Interviewer: The target is an RNase III domain-containing protein, with this sequence: MIQNPISPPPELPMMDKATKLEAAQQAIGYRFNDPHLLWEALQASGSGVDSIDGRTVAEGNKQLALVGDKVLALHLALIGREQGERVEQINDRISARSRNARLQEICDGSGLTACIQNNPSQGGVVQPRTKTAAVEAVVAAAHCDGGMQAAETVMRNLGIV

The starting nanobody, numbered sequentially along its chain, is: EVQLLESGGGLVQAGDSLRLSCAASGRTDSIWAMGWFRQAPGKEREFVAAIQRGGGLTYYADSVKGRFTISRDNAKNTVYLQMNSLKPEDTAIYYCAAWKVFYFLLLFGTGGVDYWGQGTQVTVSS

This is the structural model for those sequences.
């Protein structure tokens, strides 16, 4: 009878806004010109942050996540086309690389999950949908900050492309 | 579980180069990053370099920037540390490390590391 004792998780410091922004930039390999965009991208719905730089963000990062979903698909489609793939192969590429489970793995593994300003009612648990939205939203934020090249940089650094 | 197997250590002269390898086996799909720490006699284990598995982002301790290069072969689940312009101060046991989750704030400490190799000795003589 061999027991594996439960190992405590590594101790993570309490992260304020400035620490979350720095850690997120390190996780995605991109330095923002306008950090308000990144801060918006890190907002879960219900985070308690209702306004950033004069923008209403009551739904958290959902608008940026919607933009990010399209940016992901655009870059993946362009890569498939450049490689001479048929339309169905391009669609398979988009599905495989932007699948929710894959984006959630990226969010956790990169450490981006710890940078999310989460809904306090969630008991410290970041929901899978929130992880997906955060990855999409940081790609969108990079696009808004530095255009398609910035978005591509973030996507490449996160292993999406 | 993940097992890490280092190779490539040895005795070299100052100014020489050496390449370390670390092959991961087991449940390697859970690994986000791999890298290296080192421990000199009488000192604490210190961060050397890390590379993310997916995107290839790299991180270096200030003391090795410009001299050491970390690289990966994801198909072989292997990372390499190319150590150029070696100095006697680089003498240490070099440990392969793997992270399941990359916490940048914990990168330079040992507390975030999920798996360790057994270590390989690098000795740089004057």
């Amino acid at each position: 009878m061999i027991q594996n004792p439960i190992s405590p998780p590594p101790e993570l410091p309490m992260m304020d806004k400035a620490t979350k922004l720095e850690a997120a930039q390190q996780a995605i390999g991109y330095r923002f010109n306008d950090p308000h965009l990144l801060w918006e991208a890190l907002q879960a719905s219900g985070s308690g942050v209702d306004s950033i730089d004069g923008r209403t963000v009551a739904e958290g990062n959902k608008q940026l996540a919607l933009v990010g979903d399209k940016v992901l698909a655009l870059h993946l489609a362009l890569i498939g086309r450049e490689q001479g793939e048929r339309v169905e192969q391009i669609n398979d590429r988009i599905s495989a690389r932007s699948r929710n489970a894959r984006l959630q793995e990226i969010c956790d593994g990169s450490g981006l999950t710890a940078c999310i300003q989460n809904n306090p009612s969630q008991g410290g648990v970041v929901q899978p949908r929130t992880k997906t939205a955060a990855v999409e939203a940081v790609v969108a934020a990079a696009h808004c900050d530095g255009g398609m090249q910035a978005a591509e940089t973030v996507m490449r650094n996160l292993g999406i492309v | 579980e993940v097992q890490l197997l280092e190779s490539g250590g040895g005795l070299v002269q100052a100014g020489d180069s050496l390449r370390l390898s670390c092959a991961a086996s087991g449940r390697t799909d859970s690994i986000w990053a791999m890298g290296w720490f080192r421990q000199a006699p009488g000192k604490e284990r210190e961060f050397v370099a890390a590379i993310q598995r997916g995107g290839g982002l790299t991180y270096y301790a200030d003391s090795v920037k410009g001299r050491f290069t970390i690289s990966r072969d994801n198909a072989k689940n292997t990372v390499y540390l190319q150590m150029n312009s070696l100095k006697p101060e680089d003498t240490a046991i070099y440990y392969c490390a793997a992270w399941k989750v990359f916490y940048f704030l914990l990168l330079f400490g040992t507390g975030g590391v999920d798996y360790w190799g057994q270590g390989t000795q690098v000795t740089v003589s004057s």

Designer: Every structure and outcome here comes from computed predictions, not from measurement.

Interviewer: Is the nanobody mutation G112->N likely to hurt the interaction?

Designer: No, it is predicted to help, and this candidate becomes the parent sequence. In CDR3, glycine only grazes target P10, while asparagine grazes target P9 and E11. Binder L105 gains contact with target L12, and binder L106 with target E11, so the benefit may come indirectly, from how the loop settles.

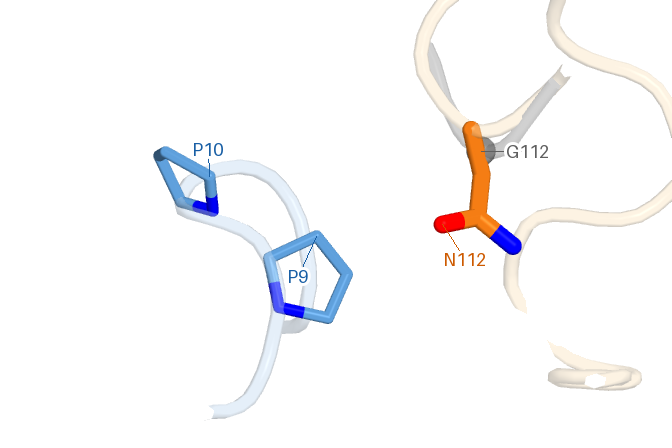
G112->N near target P9 and P10, with the old side chain gray, the new one orange and target residues blue. Dashes in these pictures mark polar contacts in a single prediction; the discussion ignores those that don't recur across predictions.

Interviewer: Does Y103->I gain or lose affinity compared with the parent sequence?

Designer: It loses a great deal of predicted affinity. This CDR3 tyrosine rests against target P9, L12, G111 and A114, and with isoleucine the nanobody cannot be placed reliably. A shorter, branched side chain probably cannot cover the surface that a ring does.

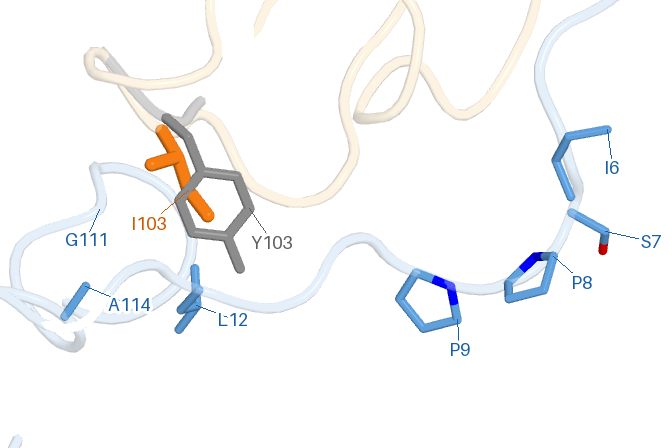
Y103->I among target P9, L12, G111 and A114.

Interviewer: What would you expect L106->F + G111->S to do to binding?

Designer: I would expect them to weaken it severely. In CDR3, L106 lies against target P9, E11 and L12, and the binder's own G111 brushes target E11. The candidate has no dependable pose. Phenylalanine may fit poorly, or serine may restrict the loop, but the two effects cannot be separated.

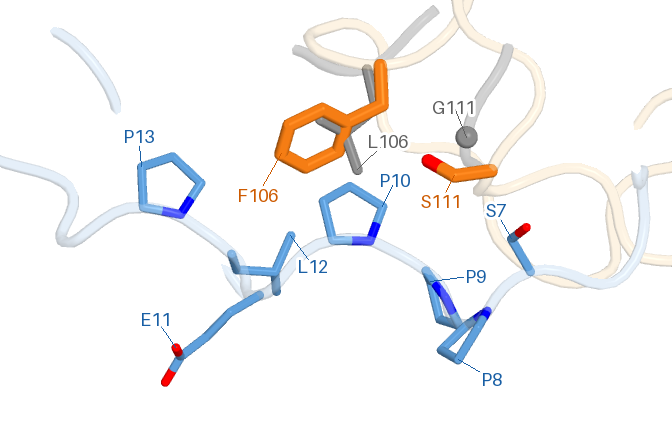
L106->F + G111->S beside target P9, P10, E11 and L12.

Interviewer: Would F104->T hurt the interaction?

Designer: Yes, the predicted loss is large. This CDR3 phenylalanine leans on Q26 in a target helix. Threonine keeps that contact and adds a hydrogen bond, while binder L105 trades target L12 for A23. The new bond apparently cannot make up for losing the broad ring.

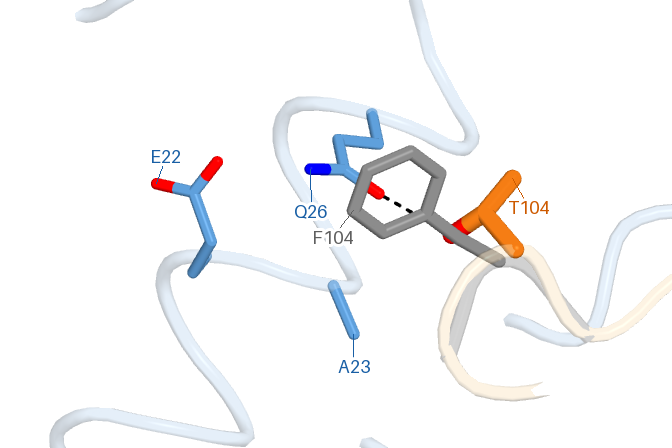
F104->T beside target E22, A23 and Q26.

Interviewer: Does V101->P gain or lose affinity?

Designer: It is predicted to lose heavily. The CDR3 valine only skims target D108, G109 and G111, yet proline leaves no convincing binding arrangement. Its binder neighbour F102 makes backbone hydrogen bonds to the target, so a change in local loop shape could be costly.

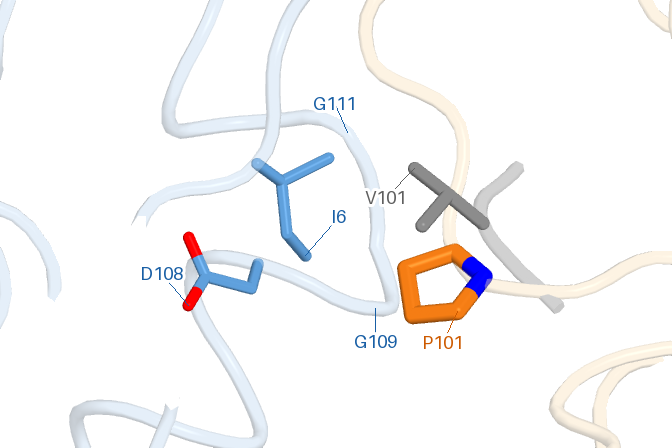
V101->P laid onto the parent sequence's pose, near target I6, D108, G109 and G111.

Interviewer: What should G54->T do to binding strength, if anything?

Designer: Probably nothing, as the prediction is about level, so glycine stays. This CDR2 position lightly touches target G159. Threonine also reaches target R102, but both contacts are marginal.

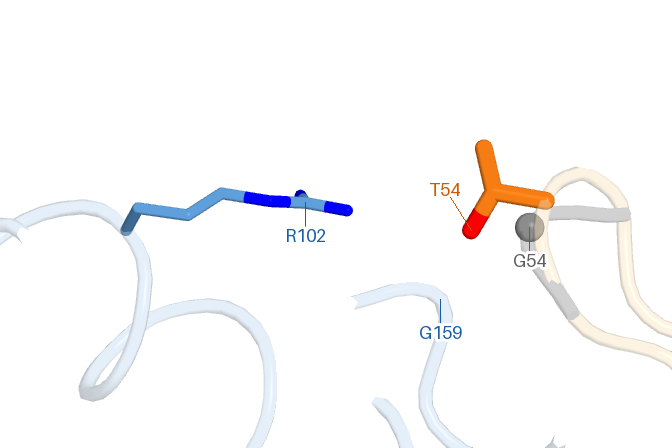
G54->T near target R102 and G159.

Interviewer: Is Y59->V likely to harm the interaction?

Designer: Yes, predicted binding is weaker. The CDR2 tyrosine hydrogen-bonds to the backbone of target Q26. Valine is shorter, lacks the hydroxyl and keeps no consistent contact with the target, which plausibly explains the loss.

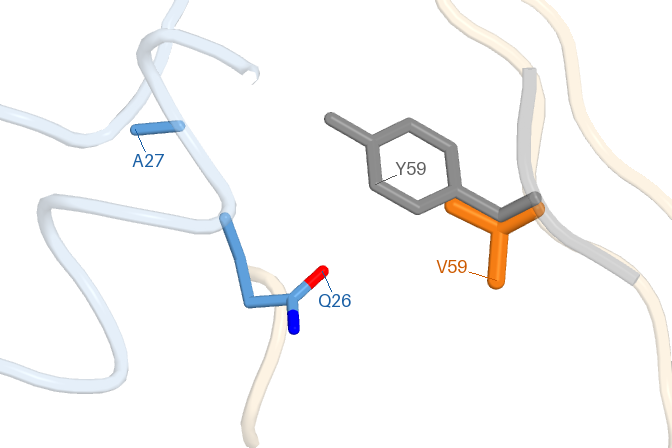
Y59->V beside target Q26 and A27.

Interviewer: Does G55->Y + L106->E gain or lose affinity against the parent sequence?

Designer: Modelled affinity falls sharply. G55 in CDR2 sits just within reach of target R156, N157 and G159, and binder L106 rests on target P9, E11 and L12. With both replaced, the pose is uncertain. Tyrosine may crowd its site, and glutamate puts a negative charge near target E11, but this candidate isolates neither effect.

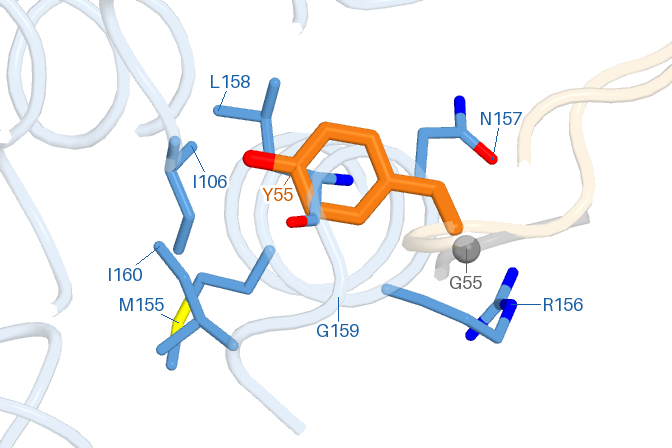
G55->Y laid onto the parent sequence's pose, near target R156, N157, L158 and G159.

Interviewer: What do you expect from G55->T alone?

Designer: Much weaker predicted binding. The glycine's light contacts with target R156, N157 and G159 give way to a complex with no reliable placement. Position 55 may lack room for a side chain, or need a backbone shape that glycine adopts easily.

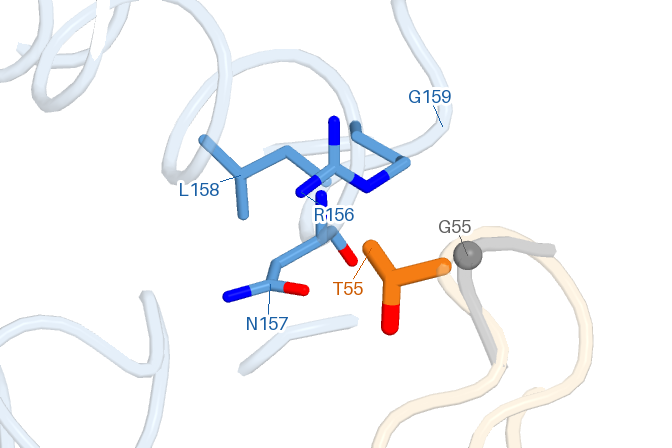
G55->T laid onto the parent sequence's pose, beside target R156, N157, L158 and G159.

Interviewer: Is F102->H likely to hurt?

Designer: Yes, badly, according to the prediction. F102 in CDR3 hydrogen-bonds backbone to backbone with target G109 and G111, and histidine yields no trustworthy pose. Histidine has the same backbone, so those bonds alone do not explain it. The nonpolar ring may help hold the loop in position.

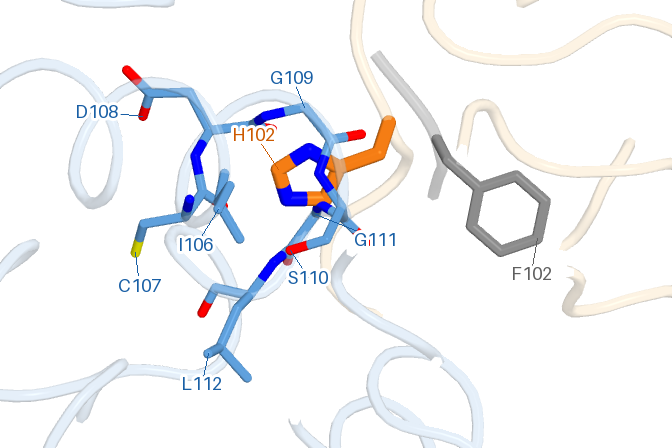
F102->H laid onto the parent sequence's pose, near target G109, S110 and G111.

Interviewer: Does F104->Y gain or lose affinity?

Designer: Neither; predicted affinity is about the same, and phenylalanine stays. Both rings lie against target Q26, so the extra hydroxyl seems tolerated without adding anything.

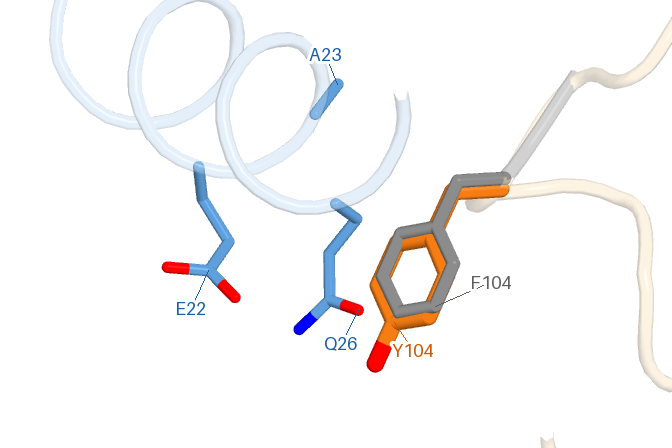
F104->Y beside target E22, A23 and Q26.

Interviewer: And what would F104->H do to binding?

Designer: It is expected to weaken it greatly. Where phenylalanine rests on target Q26, histidine gives no well-defined complex. Taken with threonine and tyrosine, this suggests the position needs a large six-membered ring, which smaller, more polar groups cannot replace.

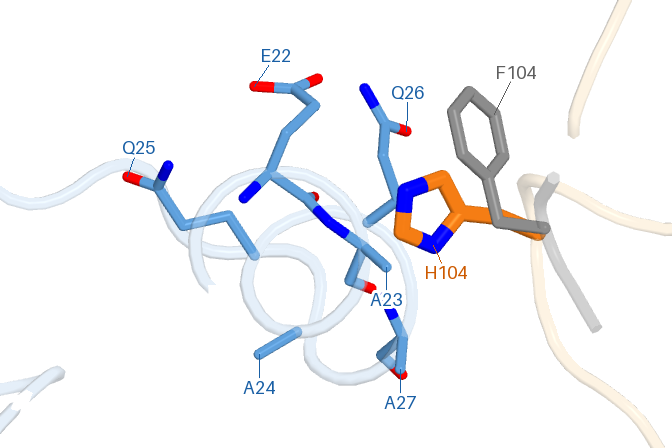
F104->H laid onto the parent sequence's pose, near target E22, A23, Q26 and A27.

Interviewer: Is G54->F likely to hurt the interaction?

Designer: No, it is predicted to help, and it joins G112->N in the parent sequence. Glycine hardly reaches target G159, whereas phenylalanine settles against both L158 and G159. That added nonpolar contact, which threonine does not achieve, seems to outweigh the loss of binder W32's hydrogen bond to the target G109 backbone.

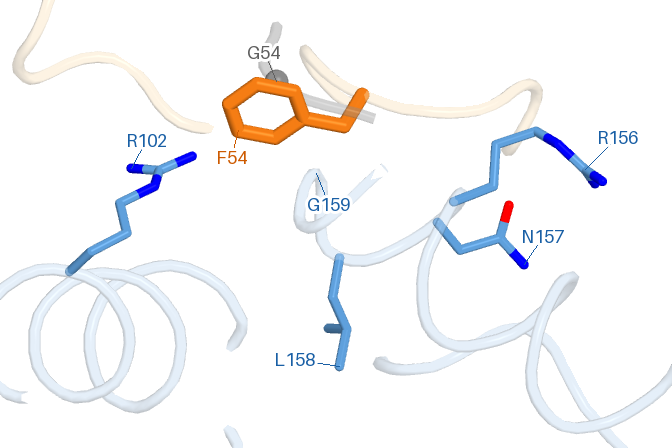
G54->F near target R102, L158 and G159.

Interviewer: Does V101->N gain or lose affinity against that parent sequence?

Designer: It loses much of its computed affinity. Valine makes only glancing contact with target I6, D108, G109 and G111, and asparagine leaves the pose unresolved. Such light contacts explain little. Since proline also fares poorly, valine may be supporting the shape of CDR3.

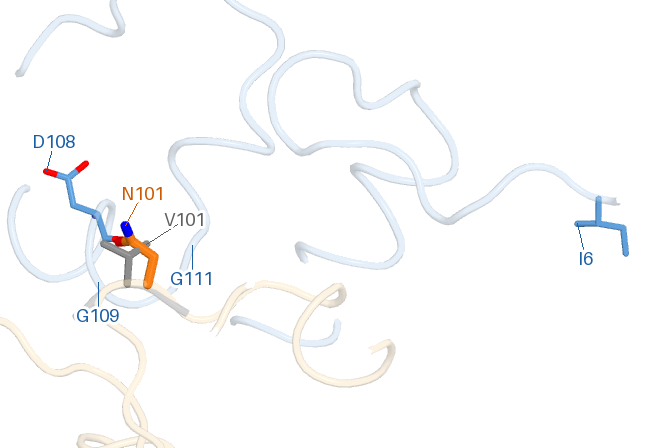
V101->N near target I6, D108, G109 and G111.

Interviewer: What would you expect Q52->R + Y103->F to do?

Designer: They are predicted to strengthen binding, and both are kept. In CDR2, glutamine only brushes target Q26, A27 and N157, while arginine, longer and rich in donors, hydrogen-bonds to their backbones. In CDR3, the ring at 103 keeps target A114 but exchanges P9 and L12 for M15, A23 and G111, a largely nonpolar patch that may suit a ring without a hydroxyl.

Elsewhere, binder W32 gains target L158, binder L57 loses target G29, binder L105 loses target L12, and binder Y59 gives up its bond to target Q26. Neither mutation can be credited alone.

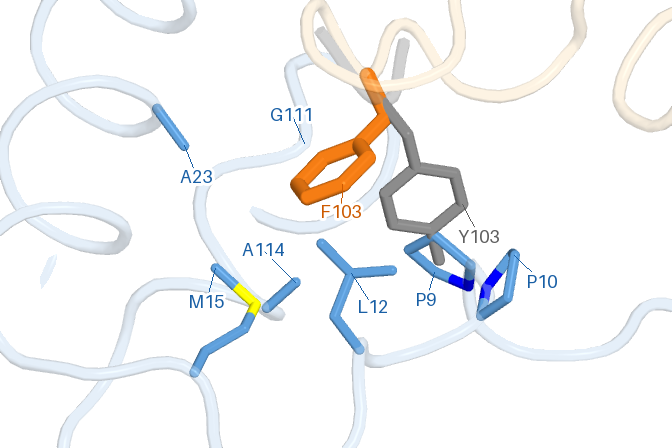
Y103->F among target P9, L12, M15, A23, G111 and A114.

Interviewer: Which candidate is best overall?

Designer: The one carrying Q52->R + G54->F + Y103->F + G112->N. It is predicted to bind far better than the starting nanobody, with a confidently modelled interface. Its sequence is: EVQLLESGGGLVQAGDSLRLSCAASGRTDSIWAMGWFRQAPGKEREFVAAIRRFGGLTYYADSVKGRFTISRDNAKNTVYLQMNSLKPEDTAIYYCAAWKVFFFLLLFGTGNVDYWGQGTQVTVSS

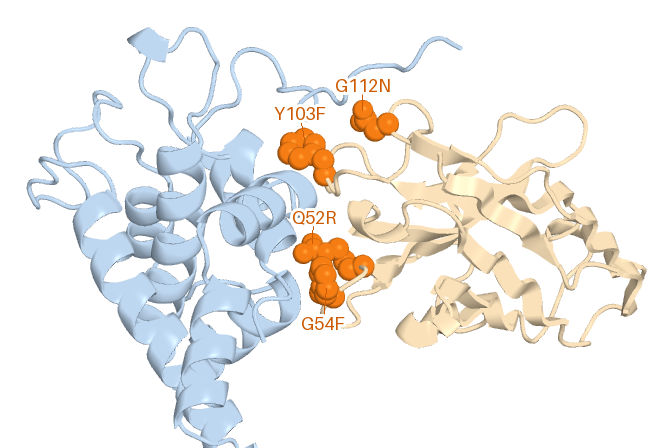
The whole final complex, with the target pale blue, the binder pale orange and side chains that differ from the start as orange spheres.

Interviewer: What does this target want from a binder?

Designer: The predictions favor nonpolar packing combined with hydrogen bonds to the target's backbone. In CDR3, that means F102 pairing with target G109 and G111, an aromatic ring at 103 against target M15, A23 and A114, and phenylalanine or tyrosine at 104 over target Q26. Binder L105 and L106 cover target A23 and P10, and asparagine is preferred to glycine at binder position 112.

In CDR2, they favor phenylalanine at 54 against target L158 and G159 and, at least alongside binder F103, arginine at 52 reaching the backbones of target Q26, A27 and N157. Binder L57 adds contact with target N157, and W32 in CDR1 spans target I106, G109, S110 and L158, though no candidate varies either.

They disfavor smaller side chains at binder 103 and 104, histidine at 102, and the double mutations that replace L106. Shortening binder Y59 is costly while it holds its hydrogen bond. They also favor keeping binder G55 and V101, which hardly touch the target yet tolerate none of the replacements tried.